Target, LYR motif-containing protein 2 from Polyphaga: MMSKSPKHVYSLKHFILKGEVKNLYRQFLKTARQVPDKNYRDELKKWIQTDFRNNANTTDEYAIKMLIQNGKKSLQQLKISLNLAK

Starting minibinder: GNSAAILRAAIFQVVINALLAAMIQPTIAVRKARRNNPPALPGAVREFRRVARRGQRRLRRSAKRLGVPPAEIRRTLRRARRAIRRALRRALQ

The two are predicted to dock like this:
Amino acid sequence: MMSKSPKHVYSLKHFILKGEVKNLYRQFLKTARQVPDKNYRDELKKWIQTDFRNNANTTDEYAIKMLIQNGKKSLQQLKISLNLAK
Amino acid sequence: GNSAAILRAAIFQVVINALLAAMIQPTIAVRKARRNNPPALPGAVREFRRVARRGQRRLRRSAKRLGVPPAEIRRTLRRARRAIRRALRRALQ
Repeated sequence: MMSKSPKHVYSLKHFILKGEVKNLYRQFLKTARQVPDKNYRDELKKWIQTDFRNNANTTDEYAIKMLIQNGKKSLQQLKISLNLAK
Repeated sequence: GNSAAILRAAIFQVVINALLAAMIQPTIAVRKARRNNPPALPGAVREFRRVARRGQRRLRRSAKRLGVPPAEIRRTLRRARRAIRRALRRALQ
């Protein structure tokens, strides 16, 4: 049973943050499909899947925010680099 | 041209960022042990180092599978180790 005050607020914020993580994961996998070389694509997919799985149980809000920030930067770098490689 | 080199560098950057992401929780654990539970600090540092070693091994394996030149692998691992040392130093302050 959820508490009536601070825990309820933290639960909602954690839900929102976890949603951002899921969205980021989907964007990474979608972007990875654009990699033309099969070996590079497979290796990148393995890293994405393993690292998101390993971080799935993160409960610390600060840690989740840092993971999201790091992931967004990494995704942007990947998208830019894929455009340059075309 | 250099499409393969650009792609390889992009994947390596994602790999490095993933390694650093894996260090986030161990770093927080070291900081919390230092501040709130000193007897747990040696164990937290051991776990930090274990996770760091695992990440570096995985990075090396991935680089070899992708055909990355040995000199570039060495350079990349040095960058990763420096970042890991900085993270540990900050957590211990």

All structures and binding outcomes here were predicted from models of the complex, not measured.

## Round 1: V14M

With V14M applied, predicted binding was maintained. On the binder's first helix, V14 had rested against target L44 and L78. Methionine kept L44 and exchanged L78 for F28 and S74, apparently an even trade within a largely hydrophobic patch. The starting design remained the parent sequence.

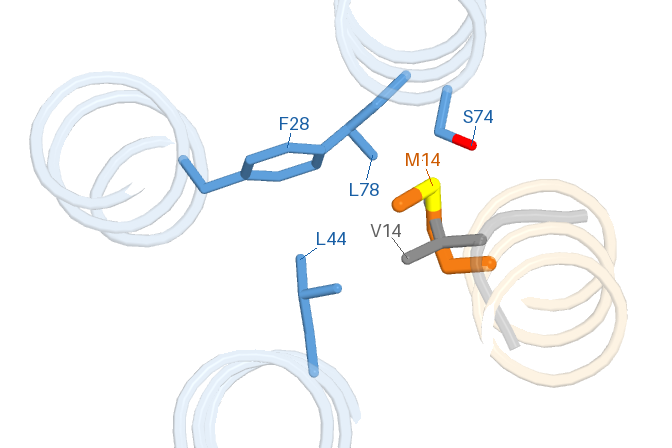
V14M beside target F28, L44, S74 and L78, with the old side chain gray, the new one orange and target residues blue. The close-ups each come from a single predicted structure, whose polar contacts are dashed; the description keeps to bonds found in a majority of the models.

## Round 2: L66G

L66G was predicted to destabilize the complex severely. L66, on the binder's second helix, had packed against target Y40 and E43, whereas glycine only grazed Y40. The mutation probably cost both nonpolar packing and helix stability, and L66 was kept.

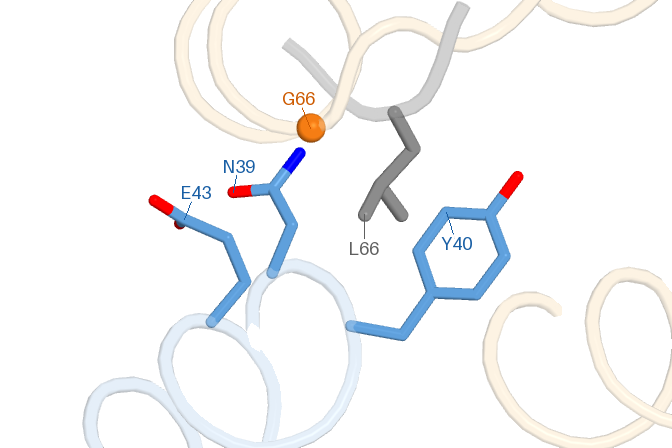
L66G with target N39, Y40 and E43.

## Round 3: L59K

Compared with the parent sequence, the computed outcome for L59K was a loss. L59, on the second helix, had scarcely reached target W47. Lysine made fuller contact with that ring, so lost packing at this position was not the explanation. Placing a charge in a partly buried spot may have been costly. Leucine stayed.

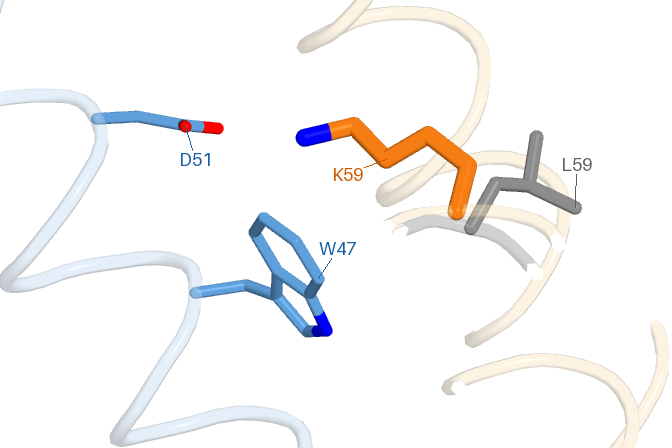
L59K near target W47 and D51.

## Round 4: S3M

In the model, S3M made the binder no more or less sticky toward the target. Near the start of the first helix, serine had touched target A85 and hydrogen-bonded to its backbone. Methionine kept the contact without the bond, suggesting that the bond contributed little. The mutation was not retained.

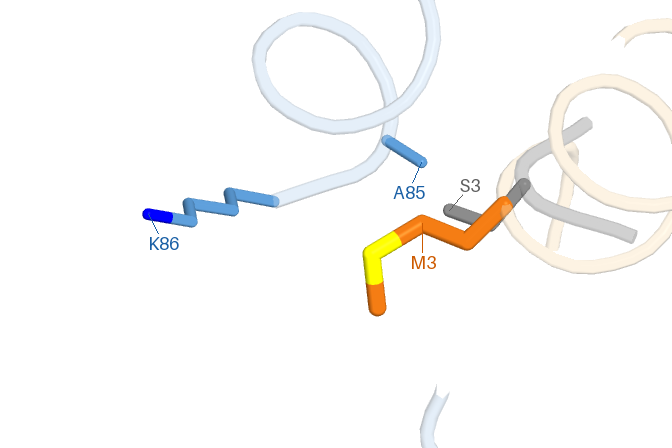
S3M alongside target A85 and K86.

## Round 5: N17L

For N17L, the predicted binding verdict was unfavorable. Midway along the first helix, N17 had hydrogen-bonded to target S74 and Q77. Leucine lay against target K73 and S74, and its backbone bonded to target N70, but its side chain could not form hydrogen bonds. Losing the amide's two polar partners likely outweighed the new contacts, and N17 was kept.

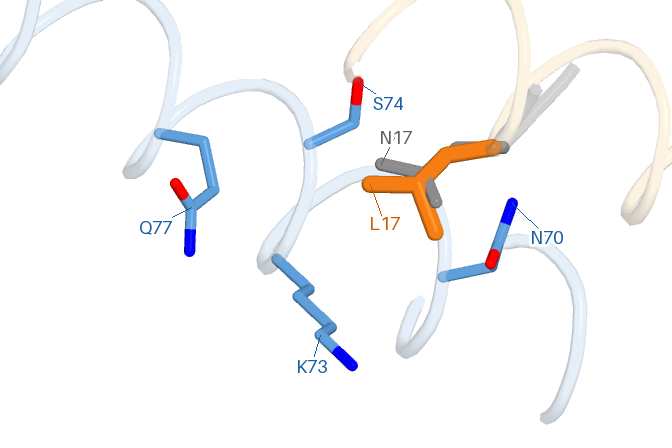
N17L among target N70, K73, S74 and Q77.

## Round 6: I24E

For modeled binding, I24E was neutral. Farther along the first helix, I24 had nestled against target A63, M66 and L67, of which glutamate retained only M66. New contacts elsewhere, including binder L7 with target L82 and binder I28 with target D60, may have compensated. The parent sequence was unchanged.

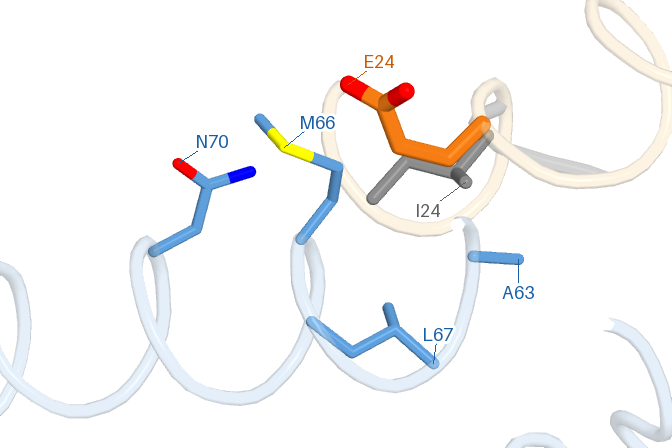
I24E with target A63, M66, L67 and N70.

## Round 7: S62Y

With S62Y applied, binding was predicted to weaken. On the second helix, S62 had hydrogen-bonded to target E43 and W47. Tyrosine still touched both but bonded to the backbone of target L44 instead, while binder R58 lost contact with target T50. The large ring may have disturbed a fit that suited a small side chain. Serine was retained.

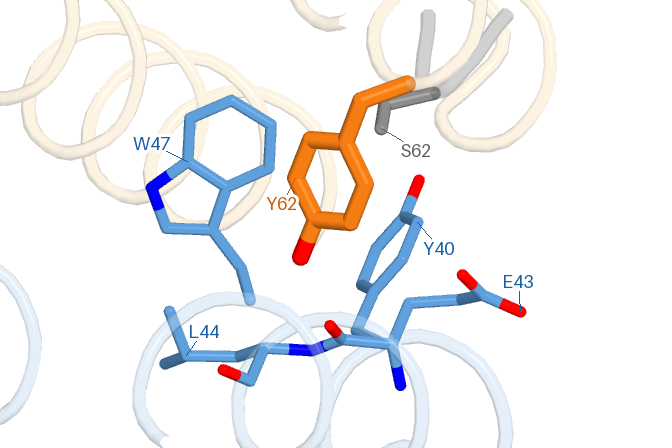
S62Y beside target Y40, E43, L44 and W47.

## Round 8: I6Y

I6Y left the computed stability of the complex about the same. Both side chains leaned on target A85 from early in the first helix, and the aromatic ring found no additional partner. Binder R58 lost its hydrogen bond to the backbone of target K46, as it had in several earlier rounds with differing outcomes, so that bond seemed a poor guide. I6 stayed.

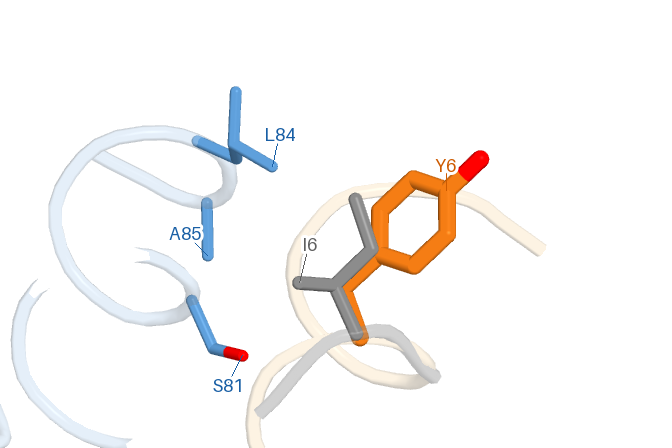
I6Y near target S81, L84 and A85.

## Round 9: Q25Y

Against the parent sequence, Q25Y was a wash for predicted binding. Q25, on the first helix, had touched target T58 and hydrogen-bonded to it, while tyrosine found no lasting partner on the target. This interaction with a target loop therefore appeared dispensable. The mutation was not carried forward.

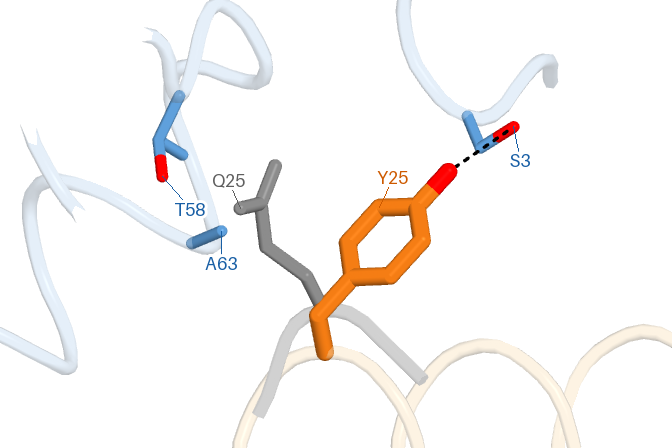
Q25Y with the target's S3, T58 and A63.

## Round 10: V15M

V15M rendered the binder stickier toward the target in the model. From the first helix, valine had contacted only target W47, while methionine reached target E43 as well. The longer, flexible side chain plausibly fitted better around the tryptophan, and methionine generally suits a helix better than valine does. Elsewhere, binder L7 exchanged target V35 for A85, and binder A18 lost contact with target D51. V15M entered the parent sequence.

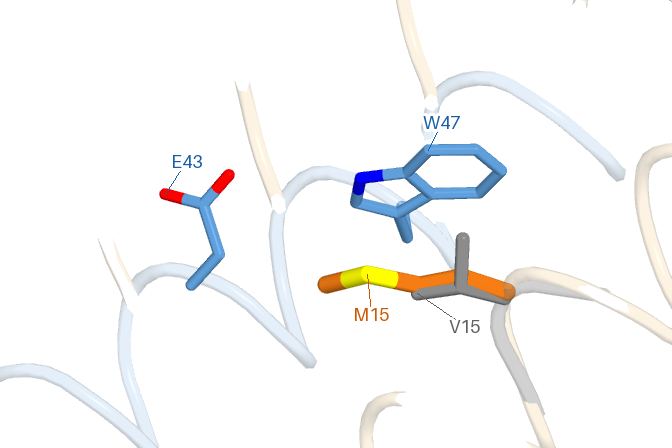
V15M next to target E43 and W47.

## Round 11: I28Q

The computed verdict on I28Q was neutral relative to the new parent sequence. Late in the first helix, I28 had lain against target Y62 and A63, and glutamine held only Y62. As at binder position 24, this end of the interface seemed to tolerate a polar side chain. I28 was kept.

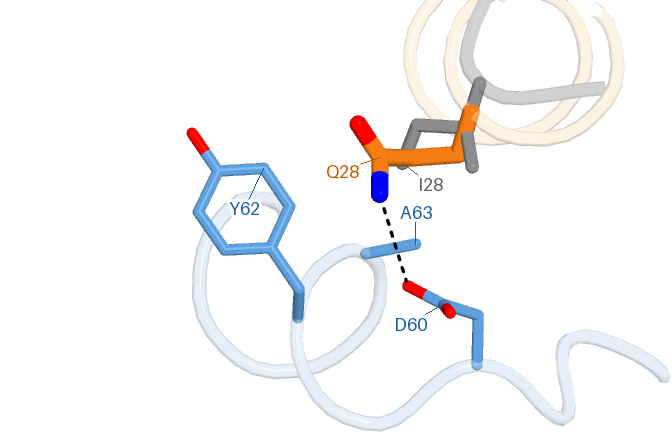
I28Q alongside target D60, Y62 and A63.

## Round 12: L59W

L59W was neither beneficial nor detrimental to predicted binding. In this parent sequence, binder L59 already sat against target W47, and tryptophan did the same. Binder S62 lost its packing with that ring, while binder F12 gained target Y40, among other shifts. Taken with L59K, the result suggested that position 59 accepted bulk more readily than a positive charge. Leucine stayed.

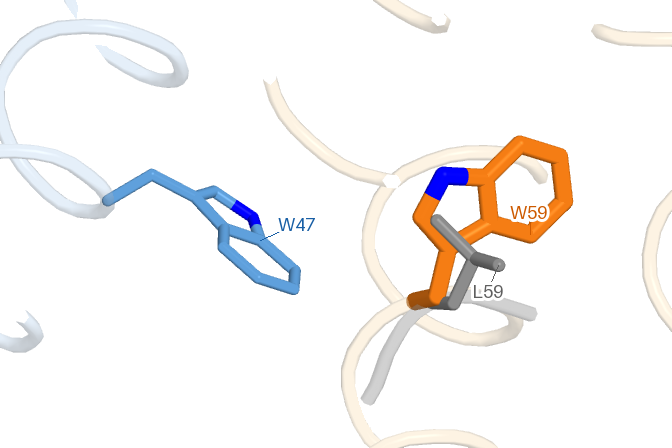
L59W beside target W47.

## Round 13: L7I

With L7I applied, modeled binding was enhanced. Early in the first helix, L7 had contacted target P36, Y40, L82 and A85. Isoleucine exchanged Y40 for V35 and kept the rest, and binder A21 gained contact with target N70. Branching closer to the backbone may have better matched the nonpolar surface between the target's V35–P36 loop and its last helix. L7I was carried forward with V15M.

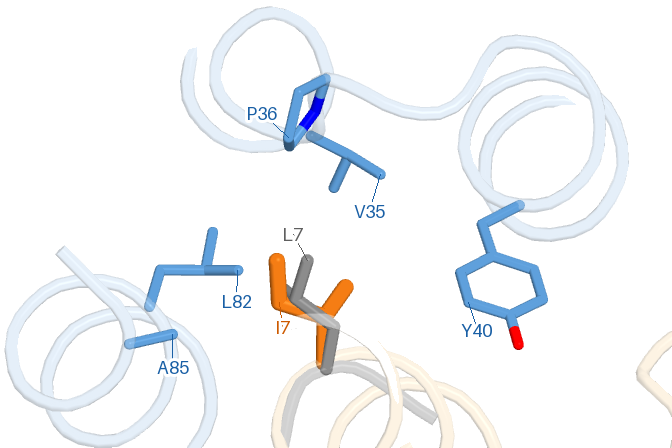
L7I among target V35, P36, Y40, L82 and A85.

## Round 14: A18G

A18G was predicted to stabilize the complex. In the middle of the first helix, alanine had pressed against target W47, whereas glycine only brushed W47 and D51. Binder Q25 gained contact with target T58, but binder A21 lost target N70 and binder S62 lost its hydrogen bond to W47. These contacts did not readily explain the gain, although removing the methyl group may have eased crowding at the tryptophan. A18G joined the parent sequence.

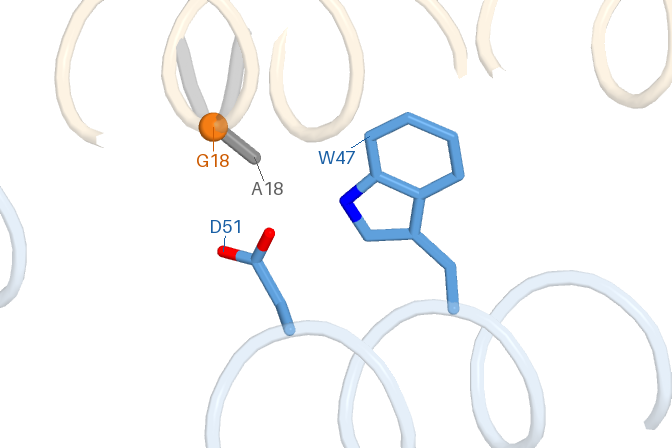
A18G with target W47 and D51.

## Round 15: S3E

Relative to the updated parent sequence, the computed outcome for S3E was a wash. Glutamate rested on target A85 without serine's hydrogen bond to that residue's backbone, echoing S3M. Among other shifts, the salt bridge from binder K32 to target D60 disappeared and binder I6 reached target S81. Serine was retained.

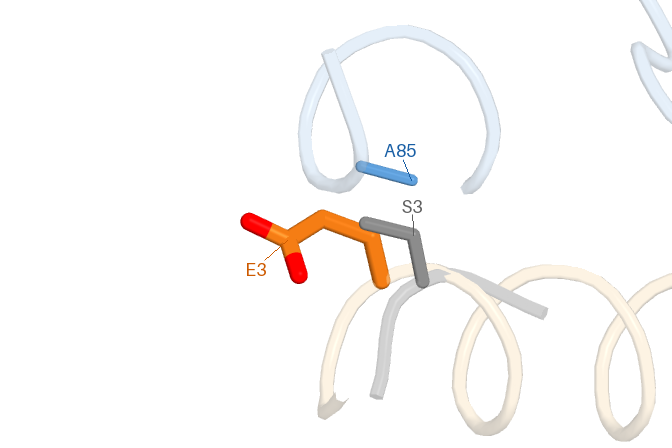
S3E next to target A85.

## Round 16: M15V

M15V made the binder less sticky toward the target, according to the prediction. Both side chains touched target W47, but with valine restored, binder L59 lost its contact with that ring. A hydrogen bond gained between binder S62 and target E43 apparently did not compensate. The result agreed with round 10 and suggested that methionine supported the packing around W47. M15 stayed.

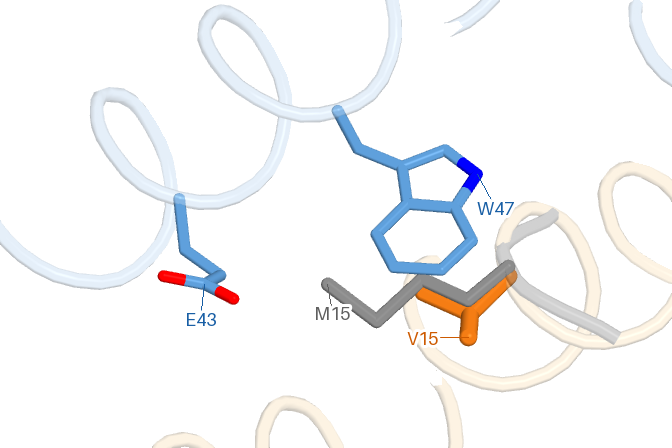
M15V near target E43 and W47.

## Round 17: V14I

For V14I, the predicted verdict was neutral. Isoleucine kept valine's contacts with target L44 and L78 and added F28 and S74, while binder N17 lost its packing against S74 and binder I24 lost target L67. As with V14M, reaching more of this patch brought no clear benefit, and V14 was kept.

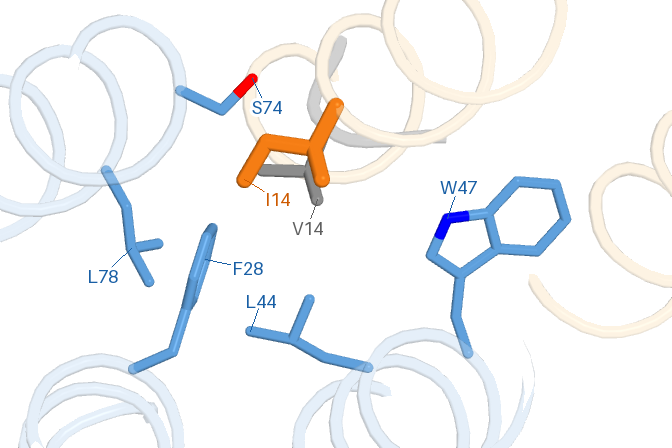
V14I among target F28, L44, W47, S74 and L78.

## Final design

The best design combined L7I, V15M and A18G. It was predicted to bind far better than the starting design, and its interface was modeled with confidence.

Final sequence: GNSAAIIRAAIFQVMINGLLAAMIQPTIAVRKARRNNPPALPGAVREFRRVARRGQRRLRRSAKRLGVPPAEIRRTLRRARRAIRRALRRALQ

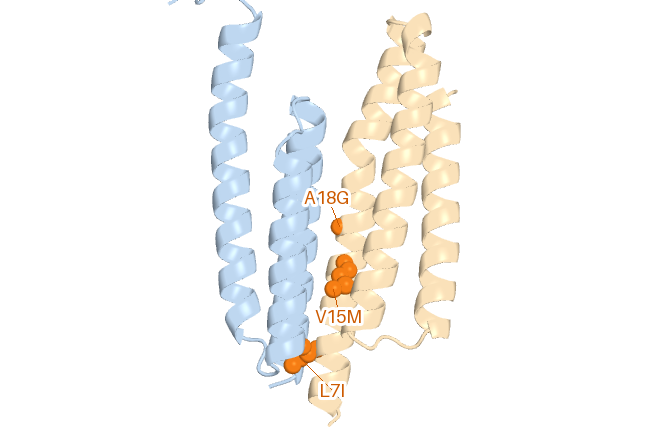
The final complex, with the target pale blue, the binder pale orange and the side chains changed from the start shown as orange spheres.

## What the predictions favored

The predictions favored a close, mostly nonpolar fit around target W47 and Y40. Near W47, they preferred methionine to valine at binder position 15, glycine to alanine at 18, and serine to tyrosine at 62, with either leucine or tryptophan at 59. They also favored binder L66 against target Y40, binder I7 against target V35, P36, L82 and A85, and the hydrogen-bonding amide of binder N17 facing target S74 and Q77.

Valine was sufficient at binder position 14, where larger hydrophobic residues added no clear advantage, and positions 3, 6, 24, 25 and 28 tolerated the mutations tried. The changes to avoid in the binder, by these predictions, were lysine at 59, a bulky ring at 62, leucine at 17, a return to valine at 15 and, above all, glycine at 66.